# Antibody variants against a Spirochaetales LIM domain protein

A tyrosine projects from a helix of the target, a LIM zinc-binding domain-containing protein from Spirochaetales, in a site that mixes aromatic, aliphatic and charged side chains.

Target sequence: MKTLVCDVCKRPIQSPLKDRNYFHIEHRDLCEPCKDQLDMSLKPVMRAKHPFNYEWYQRLVMDSIEKAVSKGRF

Starting antibody Fv: VH: QVQLVQSGAEVKKPGASVKVSCKASGYKFEGYIINWMRQAPGQGLEWMGWIFVLFGDTKYADKFQGRVTFTLDTSISTAYMELSRLRSDDTAVYYCARHDFLLNTGLDYWGQGTLVTVSS VL: DVVMTQSPLSLPVTLGQPASISCRSSQSVVRDFGYTSLHWYLQKPGQSPQLLIYKVSNRSSGVPDRFSGSGSGTDFTLKISRVEAEDVGVYYCMQQSFSPSTFGQGTKLEIK

All structures and binding changes here come from a computational model that evaluates predicted interfaces, and none is measured. Binder residues carry a VH or VL label, and unlabelled residues belong to the target. Numbering runs sequentially along each chain and follows no antibody scheme. Each variant is compared with the parent sequence, the best design at that point.

## CDR-H2 and neighbouring loops at the target helices

VH F55W, in CDR-H2, is predicted to strengthen binding. The starting design has no reliable placement on the target, whereas the tryptophan settles against helical K43, M46 and Y57. Its larger ring probably covers this surface more fully. The variant becomes the parent sequence.

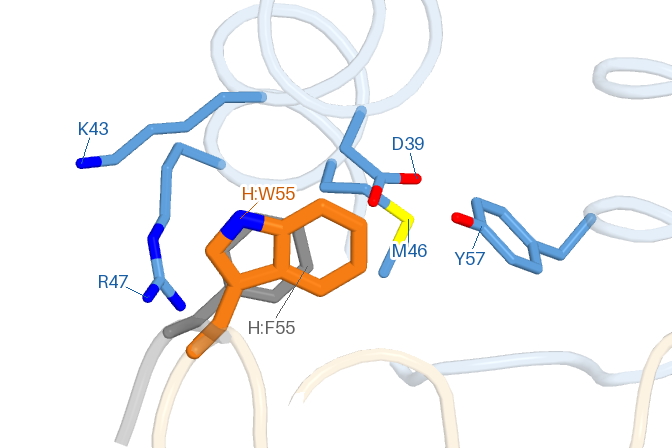
VH F55W near target K43, M46 and Y57, with the old side chain gray, the new one orange and target residues blue. Only one of the repeated predictions is pictured each time, with dashes for its possible hydrogen bonds; the description keeps to bonds found in a majority of the models.

Nearby, VH D57S leaves predicted binding about the same. The aspartate has no consistent partner, and serine only grazes target H50 and F52. A hydrogen bond from the VH L102 backbone to Q58 disappears at no evident net cost. The swap is not kept.

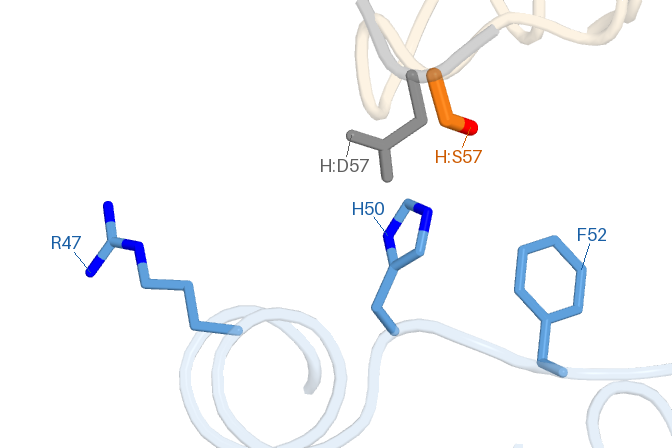
VH D57S beside target R47, H50 and F52.

In CDR-H3, VH F101M is predicted to weaken binding. Phenylalanine lies against Y54 and Y57, with its backbone hydrogen-bonded to Y54. With methionine the complex becomes uncertain, perhaps because a flexible chain supports the loop less well than a ring.

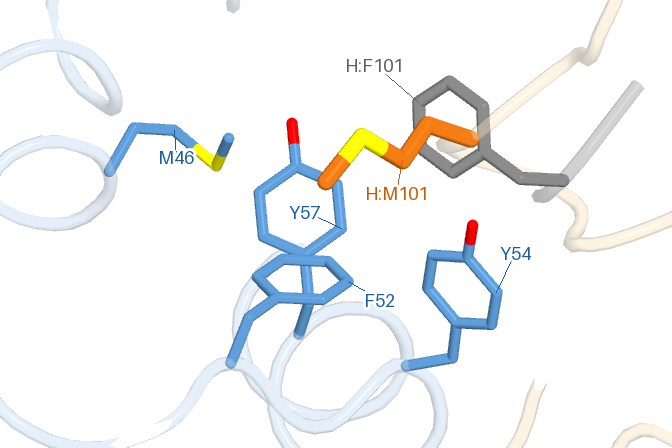
VH F101M among target F52, Y54 and Y57.

Combining VH F52Y in CDR-H2 with VL R31E and VL F33D in CDR-L1 is predicted to weaken binding sharply. In the parent sequence, VH F52 meets target F52 and Y57, VL R31 skims N53 and E55, and VL F33 rests on R59. The variant cannot be placed reliably, and this comparison alone singles out no swap.

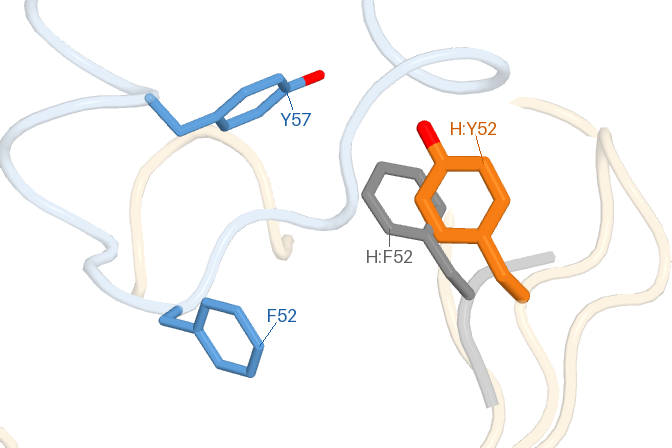
VH F52Y with target F52 and Y57.

VH L102D, in CDR-H3, is expected to weaken binding greatly. Leucine sits against I25 and V61 while its backbone bonds to Q58. Aspartate yields no convincing complex, probably because burying a charge among these nonpolar side chains is costly.

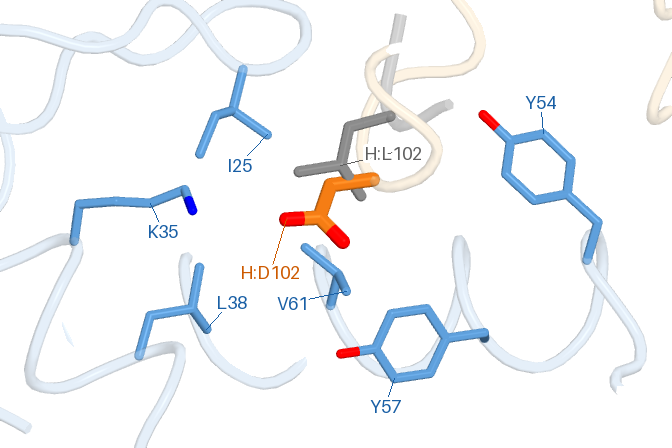
VH L102D near target I25, Y57 and V61.

## CDR-H1 and CDR-L1 beside target arginines

With VH G26A in CDR-H1, predicted binding is essentially unchanged. Glycine and alanine both merely brush R20, so the added methyl seems to have little to engage. The parent sequence keeps glycine.

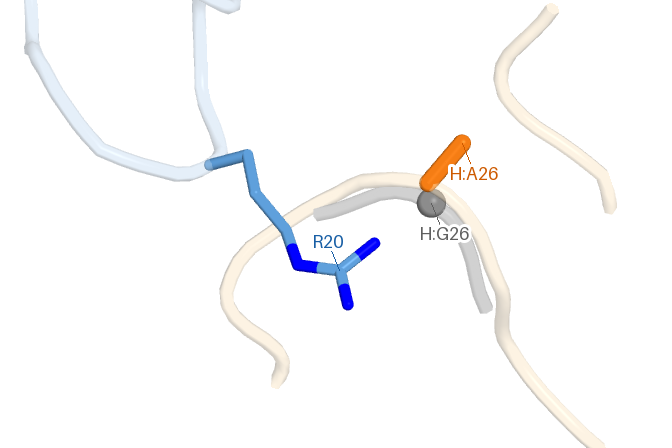
VH G26A beside target R20.

On its own, VL F33D is predicted to strengthen binding, and it is carried forward. It trades the ring's contact with R59 for an acid near acidic E55, which does not explain the gain. The benefit may lie elsewhere: VH I33 now meets Y54, VH D57 meets target F52, and VL R31 hydrogen-bonds to Q58 as the VH L102 backbone lets go of it. The earlier triple variant therefore probably suffers from its other swaps or from the combination.

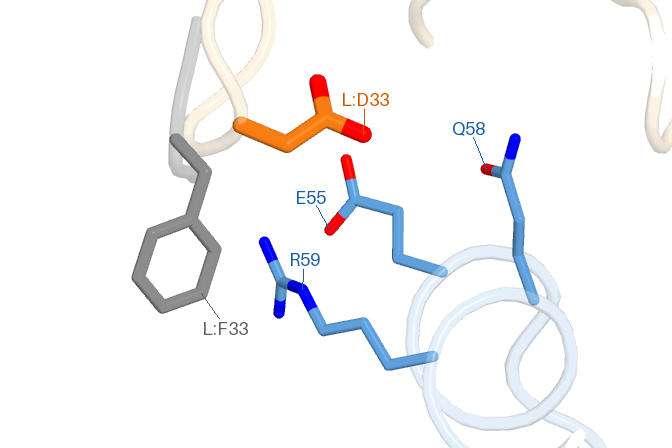
VL F33D with target E55, Q58 and R59.

## CDR-H2 and CDR-H3 around the target aspartates

VH L54F, in CDR-H2, is predicted to weaken binding severely. Leucine fits against helical D39, while phenylalanine leaves the binding mode unresolved. The ring may be too bulky for this spot.

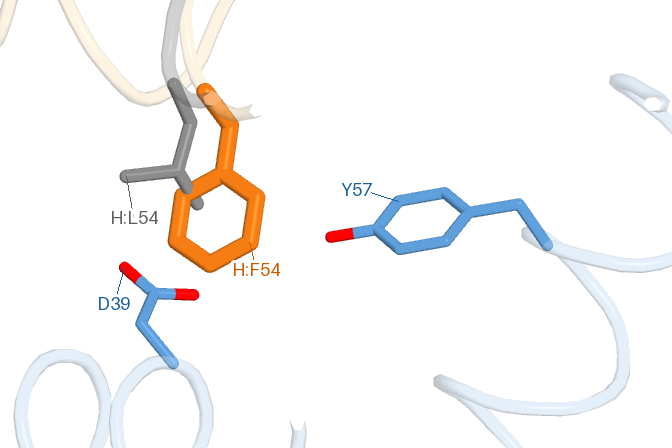
VH L54F near target D39 and Y57, with the variant laid onto the earlier design's pose.

At the same position, VH L54D is also predicted to weaken binding severely. No dependable complex emerges, plausibly because aspartate repels the D39 that leucine touches. Both results suggest a preference for an uncharged side chain of moderate size.

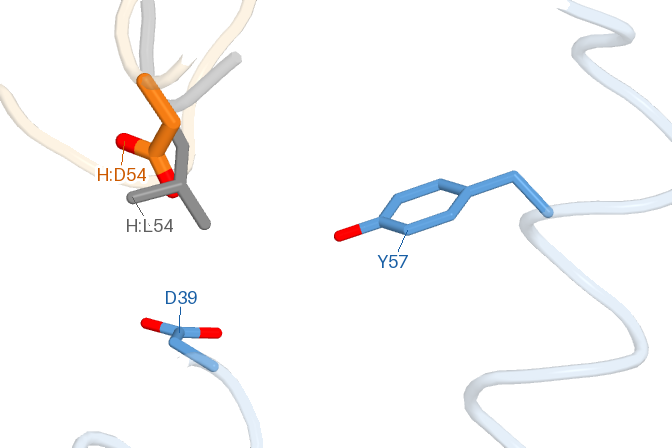
VH L54D near target D39 and Y57.

The CDR-H3 swap VH D100K is predicted to weaken binding. It replaces an acid close to D19 with a lysine that forms a salt bridge to D19 and bonds to the H24 backbone. However, lysine also approaches positive K18, and the contacts of VH Y27 with D19 and VH L103 with H24 vanish. These costs may outweigh the repaired charge pairing.

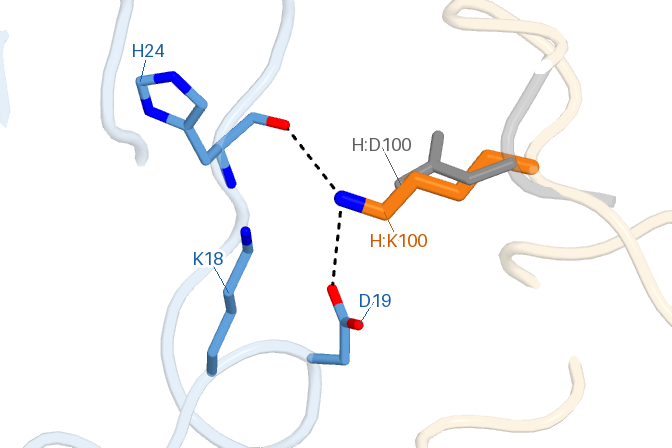
VH D100K among target K18, D19 and H24.

Reversing the first swap with VH W55F is predicted to weaken binding. Phenylalanine still reaches K43, M46 and Y57, but lacks tryptophan's contact with L42 and its hydrogen bond to Y57. VL Y35 also loses its bond to E26. The indole's size and its NH group probably both help.

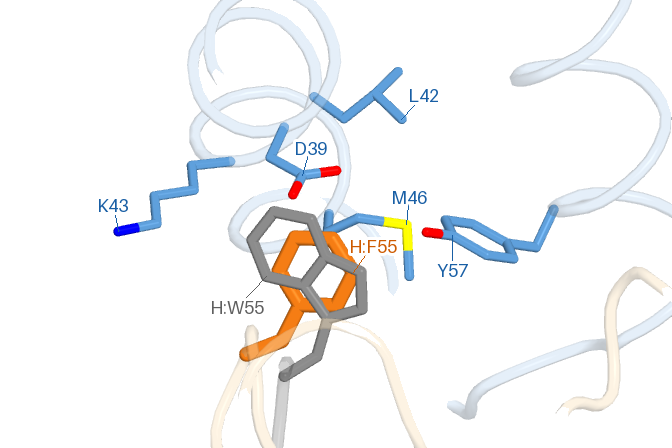
VH W55F with target L42, K43, M46 and Y57.

## CDR-H1 and CDR-H3 along the target loop and strand

Together, VH Y27I and VH Y32W in CDR-H1 and VL Y35H in CDR-L1 are predicted to weaken binding substantially. Both VH tyrosines lean on D19, with VH Y32 also hydrogen-bonding to it, and VL Y35 bonds to E26. Their replacements keep faint contacts at most. Loosening the hold on these loop acids is a likely cause, though each swap's share is unknown.

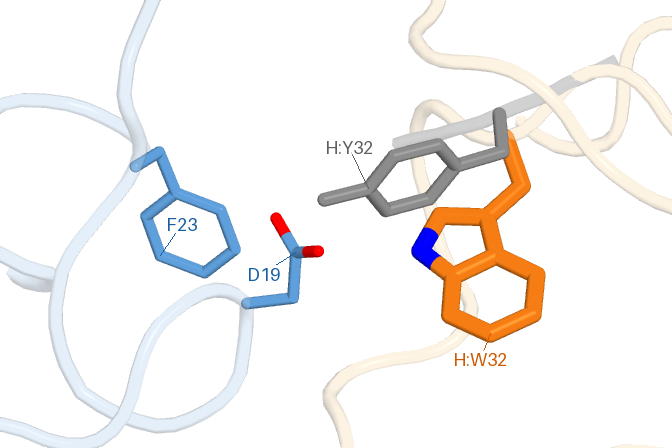
VH Y32W beside target D19 and F23.

VH L103N, in CDR-H3, is predicted to strengthen binding substantially and joins the parent sequence. Where leucine rests on H24 and I25, asparagine hydrogen-bonds to the backbone of H24 and E26. Next door, VH L102 gains contact with Y57 and recovers its backbone bond to Q58. A small amide appears well suited to the backbone groups available along this strand.

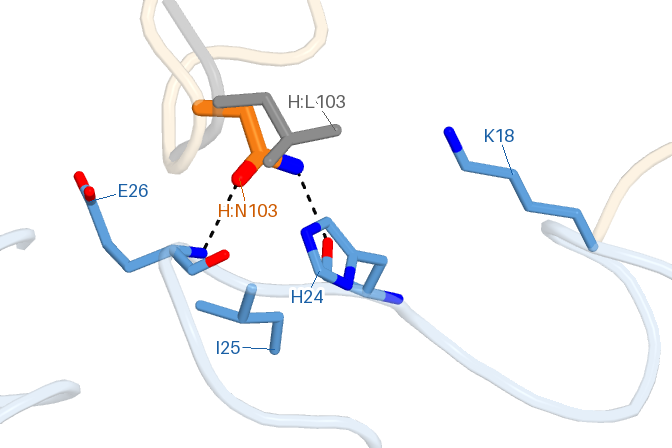
VH L103N along target H24, I25 and E26.

A variant carrying VH Y32E, VH F101M and VH L102V is predicted to weaken binding greatly. Glutamate replaces a hydrogen bond to D19 with a like charge. Methionine retains Y54 and Y57 and adds target F52, while the shorter valine keeps the Q58 bond but no longer reaches I25. Repulsion and reduced nonpolar contact could both contribute.

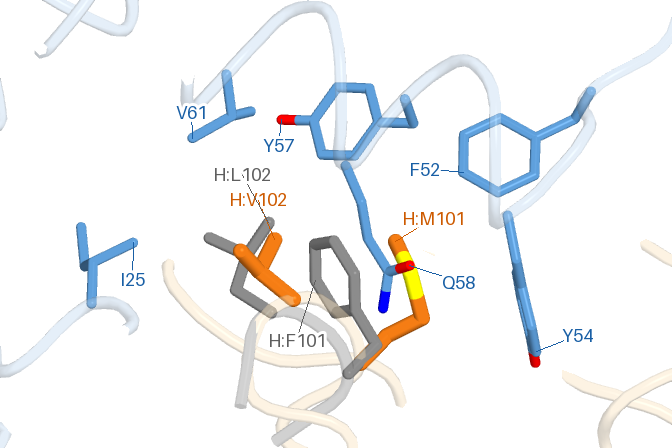
VH L102V and VH F101M with target I25, Y54, Y57 and V61.

The combination of VH G31W, VH Y32F and VH F101P is predicted to strengthen binding, and all three swaps are retained. Glycine has no lasting contact, whereas tryptophan spreads across target D19, Y22, F23, E32 and K35. Phenylalanine stays on D19 without the hydrogen bond, and proline keeps Y54 but gives up Y57. VH L102 gains F23, while VH N103 loses its bond to E26. The new tryptophan surface may offset the losses and proline may stiffen the loop, but neither effect is isolated.

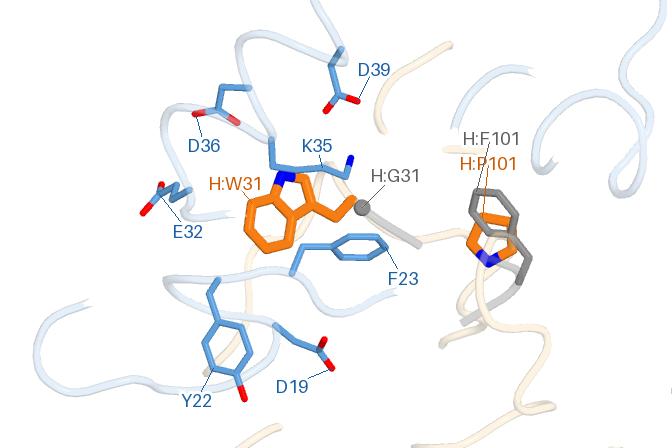
VH G31W and VH F101P with target D19, Y22, F23, E32 and K35.

## The aromatic patch and target D19

VH W50Y and VH W55Q in CDR-H2, together with VL D33Y, are predicted to weaken binding sharply. VH W50 touches target F52 and hydrogen-bonds to Y54, and tyrosine does neither. Glutamine leaves L42, K43 and Y57 and bonds to the backbone of M46 and K49, while VL Y33 lies against E55. The antibody shifts, gaining salt bridges to D39, K43 and R47 but losing CDR-H1 contacts with D19. The new polar contacts apparently cannot replace the original fit.

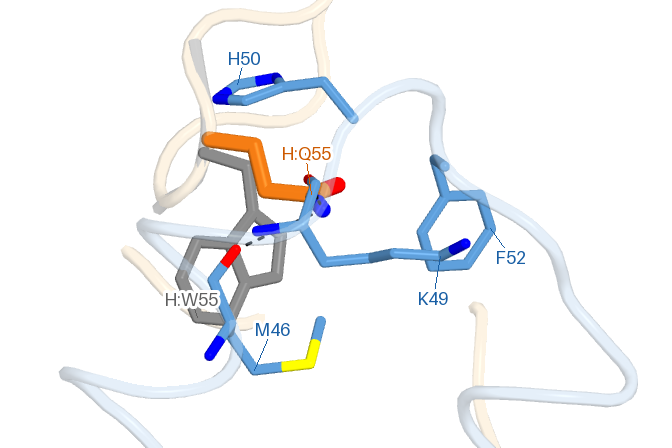
VH W55Q near target M46, K49, H50 and F52, with the old binder laid onto the new pose.

At the base of CDR-H3, VH R98E is expected to weaken binding greatly. Arginine forms a salt bridge with D19, whereas glutamate finds no stable partner and the antibody moves. Losing this charge pair is the likely cause.

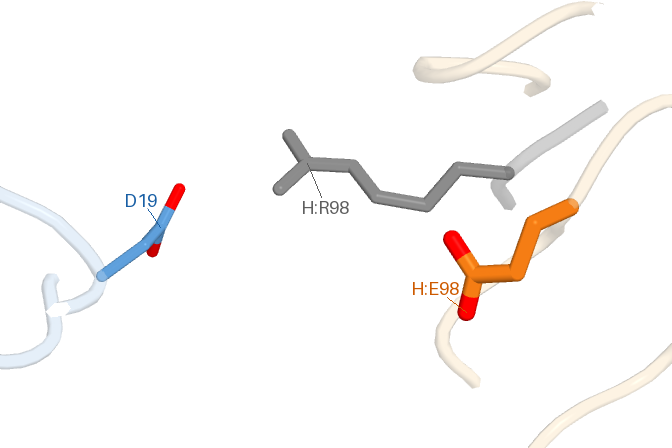
VH R98E beside target D19.

VH F52W makes no appreciable difference to predicted binding and is not adopted. The larger ring keeps Y57 and exchanges target F52 for Y54, while VH W55 loses its bond to Y57. One aromatic arrangement seems about as good as the other.

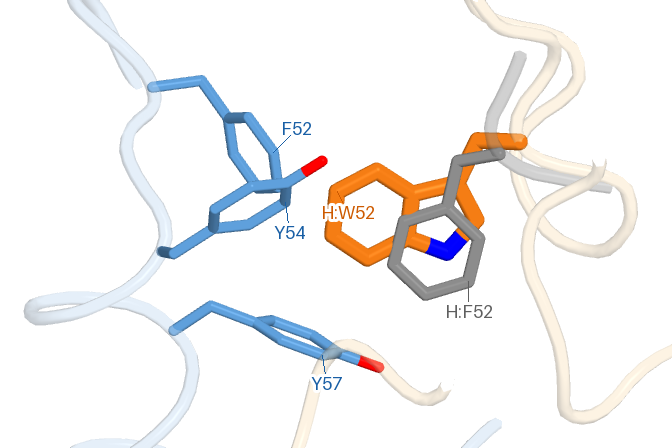
VH F52W among target F52, Y54 and Y57.

## The whole interface

The best design carries VH G31W, VH Y32F, VH F55W, VH F101P, VH L103N and VL F33D. It forms a confidently modelled interface and is predicted to bind far more strongly than the start.

Final sequence: VH: QVQLVQSGAEVKKPGASVKVSCKASGYKFEWFIINWMRQAPGQGLEWMGWIFVLWGDTKYADKFQGRVTFTLDTSISTAYMELSRLRSDDTAVYYCARHDPLNNTGLDYWGQGTLVTVSS VL: DVVMTQSPLSLPVTLGQPASISCRSSQSVVRDDGYTSLHWYLQKPGQSPQLLIYKVSNRSSGVPDRFSGSGSGTDFTLKISRVEAEDVGVYYCMQQSFSPSTFGQGTKLEIK

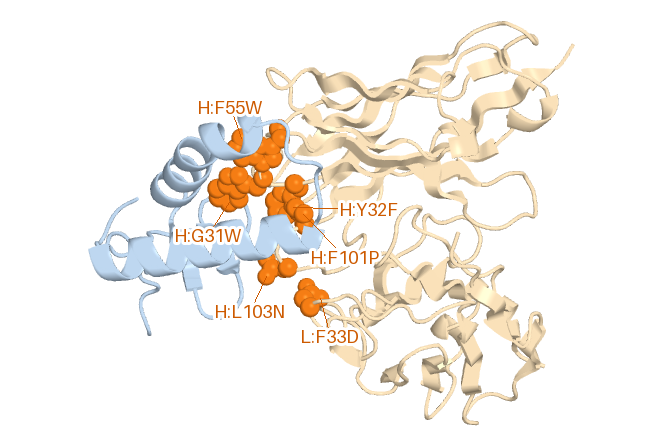
The final complex, with the target pale blue, the binder pale orange and side chains that differ from the start as orange spheres.

On the target helices, the predictions favor tryptophan at VH 55 against L42, K43, M46 and Y57, leucine at VH 54 beside D39, and leucine at VH 102 reaching from V61 to strand residue I25. Phenylalanine or tryptophan serves at VH 52. Along the strand, they favor asparagine at VH 103 for backbone hydrogen bonding, and at D19 they favor arginine at VH 98.

Support for VH W50, VH P101 and the aromatic rings at VH 27, 31 and 32 comes only from combined swaps. Aspartate is preferred to phenylalanine at VL 33, for reasons its own contacts leave unclear.

The predictions disfavor acids at VH 54, 98 and 102, phenylalanine at VH 54, and methionine at VH 101. They also caution against judging a charge pair in isolation, since lysine at VH 100 gains a salt bridge yet is predicted to weaken binding.